Student: A lone tyrosine is the only aromatic residue at this site, on a 4Fe-4S Mo/W bis-MGD-type domain-containing protein from Bacillota.

The target sequence is: MKKEIICIVCPIGCRILAEGTKEEITSIEGFTCGRGKEYGTQEFLHPVRILTSTVKVDGEDRLVPVRSDRPIPKELLMDCMAEIRKTVVKAPVNTYDVIIPDVCGCGANIVATGCV

The starting minibinder, 93 residues long, is: SNYSNMSDEKLDRFHKVEAVFTENLVEILQEVRAGKSKEEVLREVFKDVGKEIGEKLLDKMIKLLERVLDEGEGKVARAHALSNARLMAFFAQ

Predicted starting complex, target first:
Amino acid sequence: MKKEIICIVCPIGCRILAEGTKEEITSIEGFTCGRGKEYGTQEFLHPVRILTSTVKVDGEDRLVPVRSDRPIPKELLMDCMAEIRKTVVKAPVNTYDVIIPDVCGCGANIVATGCV
Amino acid sequence: SNYSNMSDEKLDRFHKVEAVFTENLVEILQEVRAGKSKEEVLREVFKDVGKEIGEKLLDKMIKLLERVLDEGEGKVARAHALSNARLMAFFAQ
Repeated sequence: MKKEIICIVCPIGCRILAEGTKEEITSIEGFTCGRGKEYGTQEFLHPVRILTSTVKVDGEDRLVPVRSDRPIPKELLMDCMAEIRKTVVKAPVNTYDVIIPDVCGCGANIVATGCV
Repeated sequence: SNYSNMSDEKLDRFHKVEAVFTENLVEILQEVRAGKSKEEVLREVFKDVGKEIGEKLLDKMIKLLERVLDEGEGKVARAHALSNARLMAFFAQ
């Protein structure tokens, strides 16, 4: 399989062409630096996404900002968002409290980034 | 935290837009980095949302998100955090 990946590590925007299988890259070209090569490799084999969102506070018209404490596999992103949307927390919440441990079984926690 | 004052309908709109933006942010940044207009990329991503919220509100939202992308400086986490806060305020009004 082949993919064209536009590098977003820096403003250059290298067009990376990667070929291979789900398990290994057989060819990767177009990067101009080591970070671009790493980005293209990760995006081809195991794309990950940063997640930020909010959760409701029980009995109140307030939301608490949350994020994943590590990147989440892209294929699980929407499932993780759905779990966050269903979650209601009780005050008090402190910054960095774990709101949802091991969300969707991916090894990332959803943690508070604000307090209530 | 000042995330109060949203009706259920406004909160639902915020969450739908947040999900669309989150799902597409890396691809948006890739397209913009490749030379496409921020406005064109965002309008394509949010075209179905535009049918639900109307053209006037969509136009304002797109302009807000263009600034989010500018201020995010190509960084996914920064753009996402900025968008979350600003979209929440946008739909709370």

How do they meet?

Tutor: That tyrosine, the target's Y39, hydrogen bonds to binder Q30. The binder's first helix makes most of the contacts, helped by its fourth helix and N-terminal loop. Every structure and binding change here is computed, not measured.

Student: Binder L11 rests against target K56 and L63, and binder T22 against L77 and M81. Would L11Y/T22D make the binder better?

Tutor: Probably, yes, and it becomes the baseline. Y11 keeps leucine's contacts, reaches target R85 and hydrogen bonds to the T54 backbone. D22 bonds to both backbone and side chain of target T52, and binder D8 gains a salt bridge with K56. Both swaps plausibly satisfy exposed polar groups along a target strand.

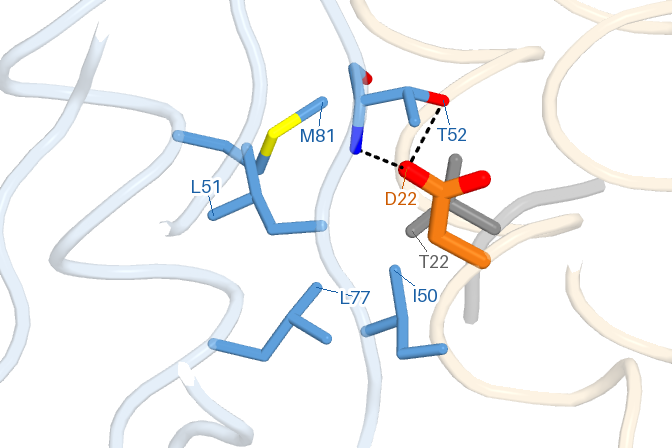
T22D near target T52, L77 and M81, with the old side chain gray, the new one orange and target residues blue. Dashes in these pictures mark polar contacts in a single prediction; the description keeps to bonds found in a majority of the models.

Student: Does D8N/Y11A, changing the binder's two partners for target K56, push affinity up or down?

Tutor: Far down, in the prediction, with no reliable bound arrangement. Asparagine lacks the charge and alanine the ring and hydroxyl, so this end probably loses its grip.

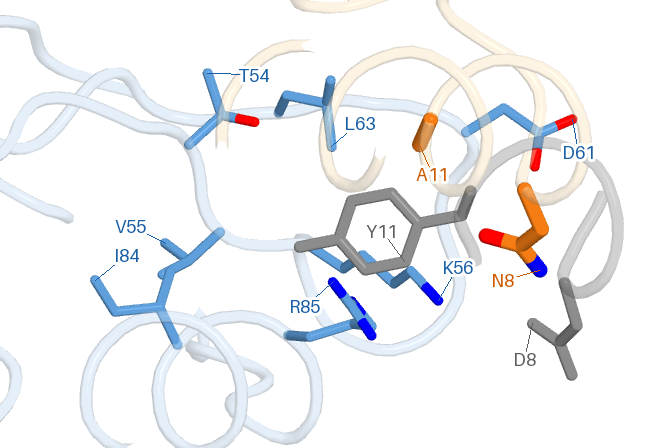
D8N/Y11A near target T54, K56, L63 and R85.

Student: Binder V20 grazes target M78, and H80 lies against I50 and T52. If the baseline acquires V20L/H80R, which way does binding move?

Tutor: Sharply downward, most likely. L20 finds no lasting contact. R80 bonds to the I50 backbone, but binder D22 and N84 lose their backbone bonds to target T52 and S53. The long arginine may crowd that strand.

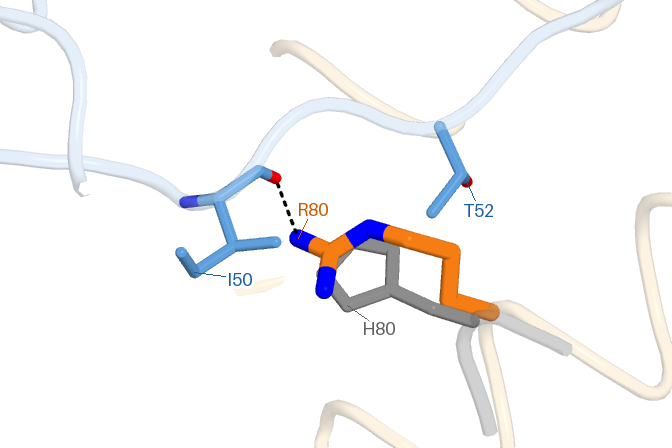
H80R beside target I50 and T52.

Student: Binder D12 pairs with target R85, and V26 contacts I8 and R49. Binder E27 pairs with R49 and K74, though it sits near the like-charged E43. Assess whether D12E/V26A/E27T damages binding.

Tutor: It does; predicted binding suffers badly, and the binder cannot be placed with confidence. Losing E27's salt bridges is a plausible cause, but the three swaps cannot be separated.

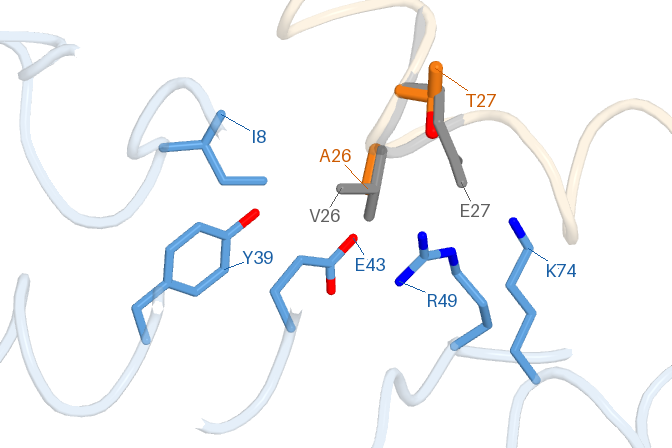
V26A/E27T laid onto the baseline's pose, near target I8, E43, R49 and K74.

Student: Besides V20's light touch on target M78, binder Q30 and A34 lie against I6, with Q30 bonded to Y39. Does V20F/Q30R/A34V bind less well than the baseline?

Tutor: Yes, far less well by prediction, and no dependable complex emerges. All three side chains grow, so crowding, perhaps around target I6, could be responsible.

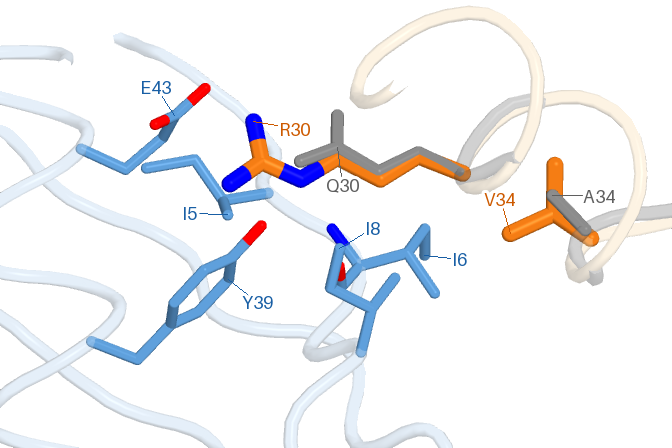
Q30R/A34V laid onto the baseline's pose, near target I6, I8 and Y39.

Student: Binder Y11 bonds to the target's T54 backbone, while E18 bonds to T52 and contacts M81. Would Y11F/E18S make the binder better?

Tutor: Probably not; it looks worse. F11 keeps the ring's packing but has no hydroxyl for T54, while S18 bonds to the T52 backbone. I suspect the missing hydroxyl.

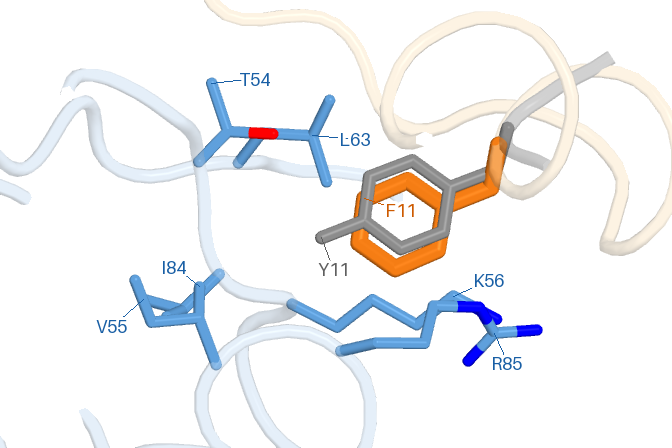
Y11F among target T54, K56, L63 and R85.

Student: Binder H15 contacts target M81 and R85 and bonds to the M81 backbone; E27 has its two salt bridges. Does H15M/E27S push affinity up or down?

Tutor: Down, the prediction says. M15 retains only R85, and S27 merely brushes R49. Escaping the repulsion from target E43 apparently cannot repay the lost polar contacts.

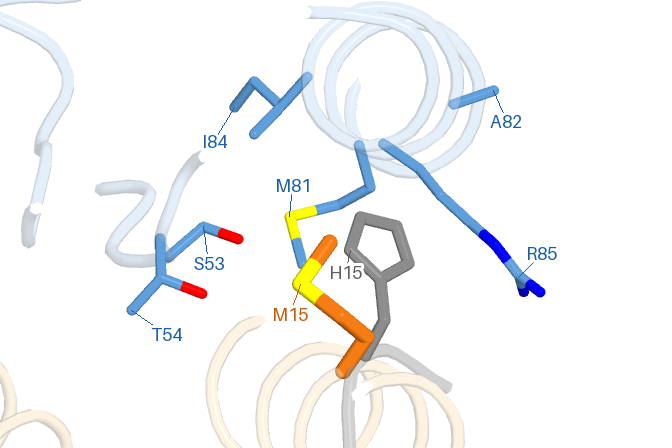
H15M near target M81 and R85.

Student: Binder Y11, D22 and Q30 hydrogen bond to target T54, T52 and Y39, respectively. Where would binding move with Y11L/D22H/Q30H?

Tutor: Steeply downward, most likely, leaving no trustworthy placement. The starting design docks with L11, so suspicion falls on the histidines, whose rigid rings may not reproduce the bonds they replace.

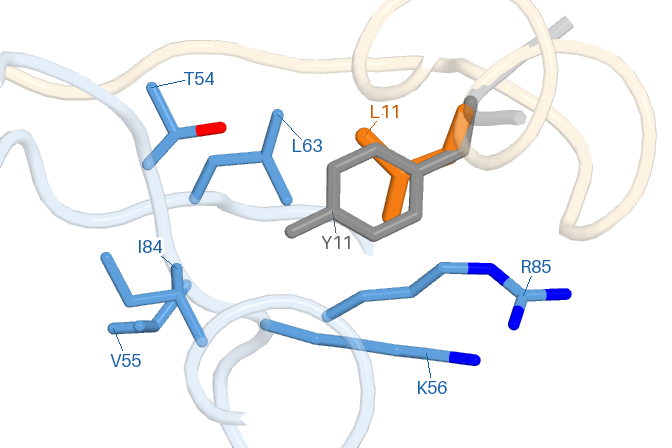
Y11L near target T54, K56 and L63.

Student: Binder S1 skims target L63, and H15 has its bond to the M81 backbone. Assess whether S1M/H15F damages binding.

Tutor: It does; modelled binding suffers. M1 only grazes target C115. F15 nestles against M81, I84 and R85 but cannot hydrogen bond, and binder A19 and N84 lose packing. Both nonpolar replacements for H15 appear in weaker designs, suggesting its polar ring matters, though neither comes alone.

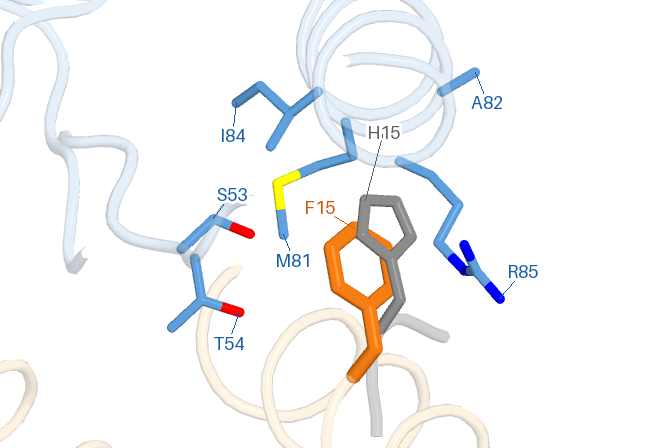
H15F beside target M81, I84 and R85.

Student: Binder D8 pairs with target K56, and Q30 meets I6 and Y39. Does D8W/Q30Y bind less well than the baseline?

Tutor: Yes, it is expected to bind much less well, with no convincing docked structure. Tryptophan cannot form the salt bridge, and tyrosine may be too bulky for glutamine's place.

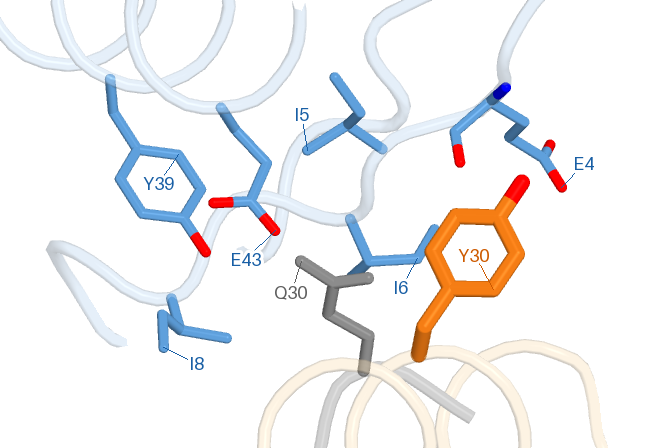
Q30Y laid onto the baseline's pose, near target I6 and Y39.

Student: Binder E18 meets target T52 and M81, and A19 touches M78 and M81. Would E18S/A19L make the binder better?

Tutor: Probably, yes, so both swaps enter the baseline. S18 makes little contact, while L19 spans target L77, M78 and M81, seemingly filling a hydrophobic patch that alanine only partly covers. Binder H15 moves its bond from M81 to the T54 backbone, Y11 adds one to the K56 backbone, and F14 settles against S53. E18S also appears in a weaker design, which points toward leucine without proving it.

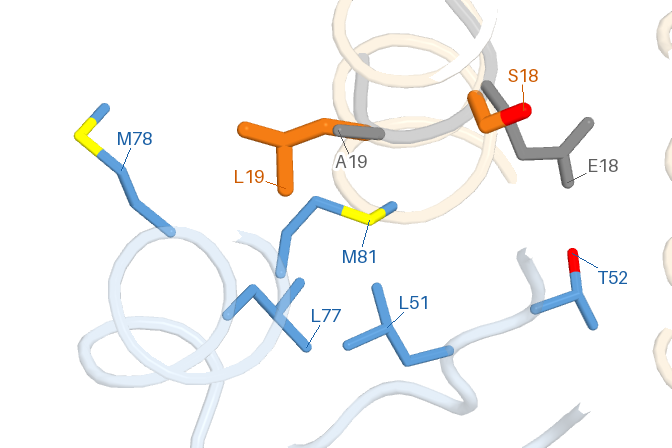
E18S/A19L near target T52, L77, M78 and M81.

Student: Binder N2 has no regular partner, D8 pairs with target K56, and L19 covers that patch. Does N2D/D8F/L19F push affinity up or down?

Tutor: A long way down, by prediction. D2 remains unengaged, F8 gives up the salt bridge, and F19 loses target L77. The lost charge and an ill-fitting flat ring could both contribute.

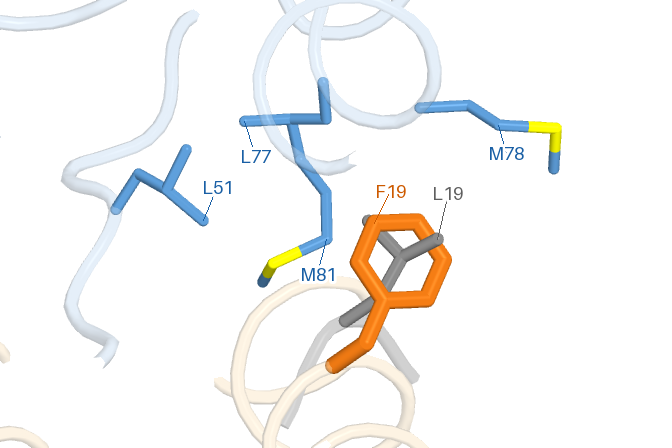
L19F near target L77, M78 and M81.

Student: Binder S18 lightly touches target T52 and M81. Binder E23 lies against K74 and L77, its backbone bonded to R49. Which way would S18Y/E23Q move binding?

Tutor: Strongly downward, most likely; the binder finds no reliable seat. Tyrosine may not fit so close to the target, and glutamine removes a negative charge beside target K74.

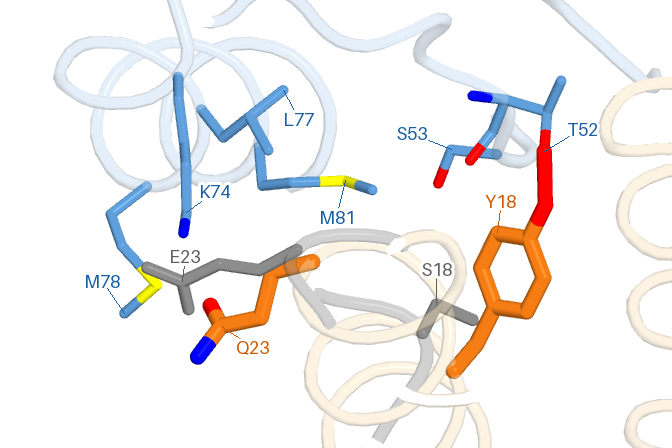
S18Y/E23Q near target T52, K74, L77 and M81.

Student: Binder L19 sits on its patch, while D22 contacts target L51 and bonds to T52. Assess whether L19F/D22N damages binding.

Tutor: It does, severely, in the prediction. F19 again misses target L77, N22 scarcely reaches T52, and binder Y11, F14 and H15 lose contacts along the strand. Asparagine trades one of aspartate's accepting oxygens for a donor group, which may spoil the match with T52.

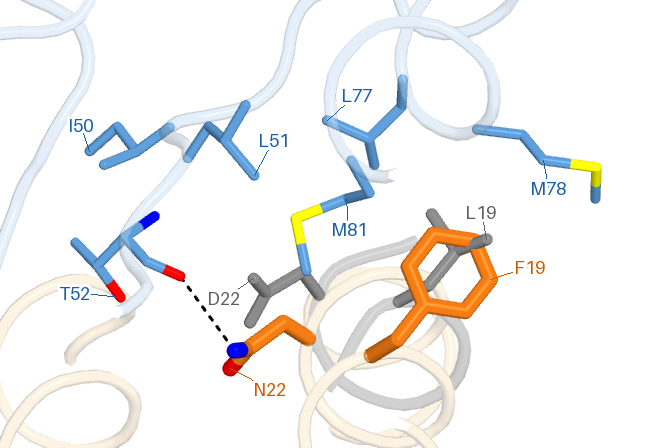
L19F/D22N near target L51, T52, L77 and M81.

Student: Binder V26 contacts target I8 and R49, S83 has no regular partner, and M88 lies on T54 and L63. Does V26P/S83K/M88H bind less well than the baseline?

Tutor: No, it is predicted to bind better, and all three swaps carry forward. P26 keeps only R49 and H88 just brushes L63, but K83 bonds to the backbone and side chain of target T52. Binder Q30 gains a bond to the I6 backbone, while Y11 loses its bond to K56. Lysine's reach is a plausible explanation; proline usually strains a helix, and its own contacts explain no gain.

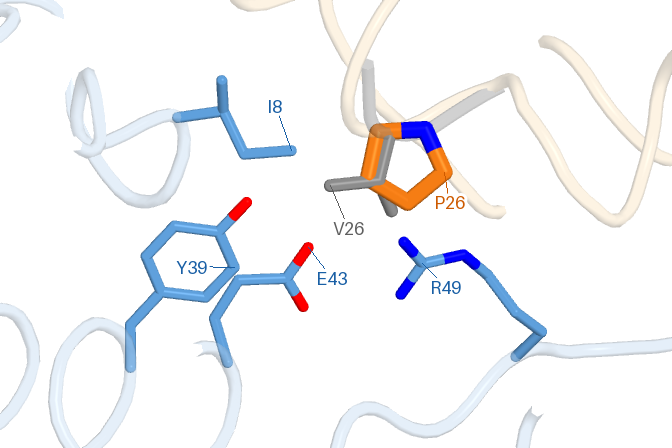
V26P near target I8 and R49.

Student: Binder L29 rests on target I8, and F90 makes no lasting target contact. Would L29M/F90M make the binder better?

Tutor: Probably not; it looks unchanged, so the baseline stands. M29 still covers I8, M90 stays unengaged, and binder Q30 loses its bond to the I6 backbone. Either hydrophobic side chain seems adequate at 29.

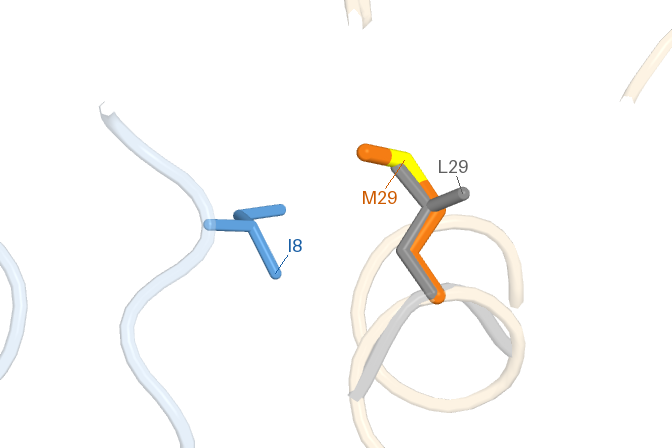
L29M beside target I8.

Student: Binder F14 covers target S53 and T54, and E23 lies along K74 and L77. Does F14Q/E23D push affinity up or down?

Tutor: Far down, as modelled, with no credible complex. Glutamine gives up the ring's broad surface, while aspartate keeps the charge but shortens the reach. Either could be responsible.

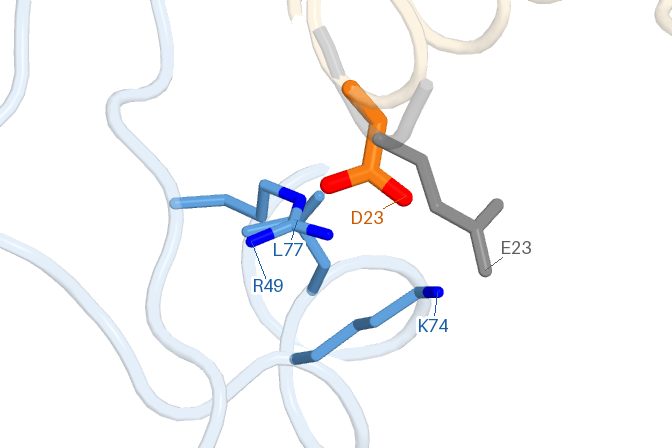
E23D laid onto the baseline's pose, near target R49, K74 and L77.

Student: Which design is best overall?

Tutor: The one carrying L11Y/E18S/A19L/T22D/V26P/S83K/M88H. It is predicted to bind far better than the start, with a confidently modelled interface.

Its sequence is: SNYSNMSDEKYDRFHKVSLVFDENLPEILQEVRAGKSKEEVLREVFKDVGKEIGEKLLDKMIKLLERVLDEGEGKVARAHALKNARLHAFFAQ

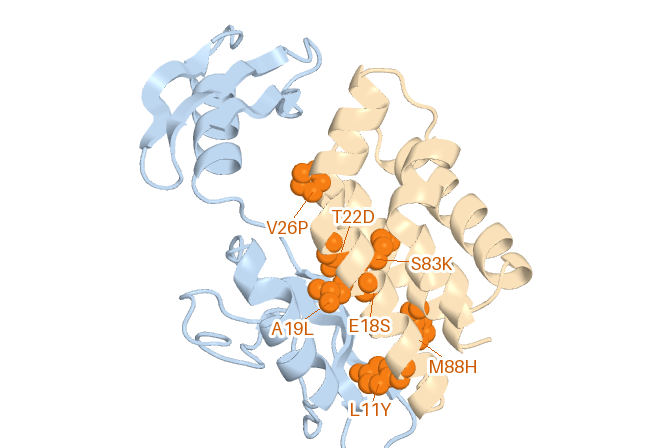
The whole final complex, with the target pale blue, the binder pale orange and side chains that differ from the start as orange spheres.

Student: What does this target want from a binder?

Tutor: The predictions favor hydrogen bonds along the target's T52 to T54 strand, supplied by binder Y11, H15, D22, K83 and N84, with F14 and H80 packed alongside. They favor leucine at binder 19 for the target's L77, M78 and M81 patch, and leucine or methionine at 29 for I8. Acidic binder residues at 8, 12, 23 and 27 suit target K56, R85, K74 and R49. Binder Q30 serves I6 and Y39, while R33 bonds to the backbone of the neighboring cysteine loop.

They disfavor stripping those charges, nonpolar residues at binder 15, phenylalanine at 19, tyrosine at 18, bulkier residues at 30 and arginine at 80. Every design combines swaps, so each preference remains an inference.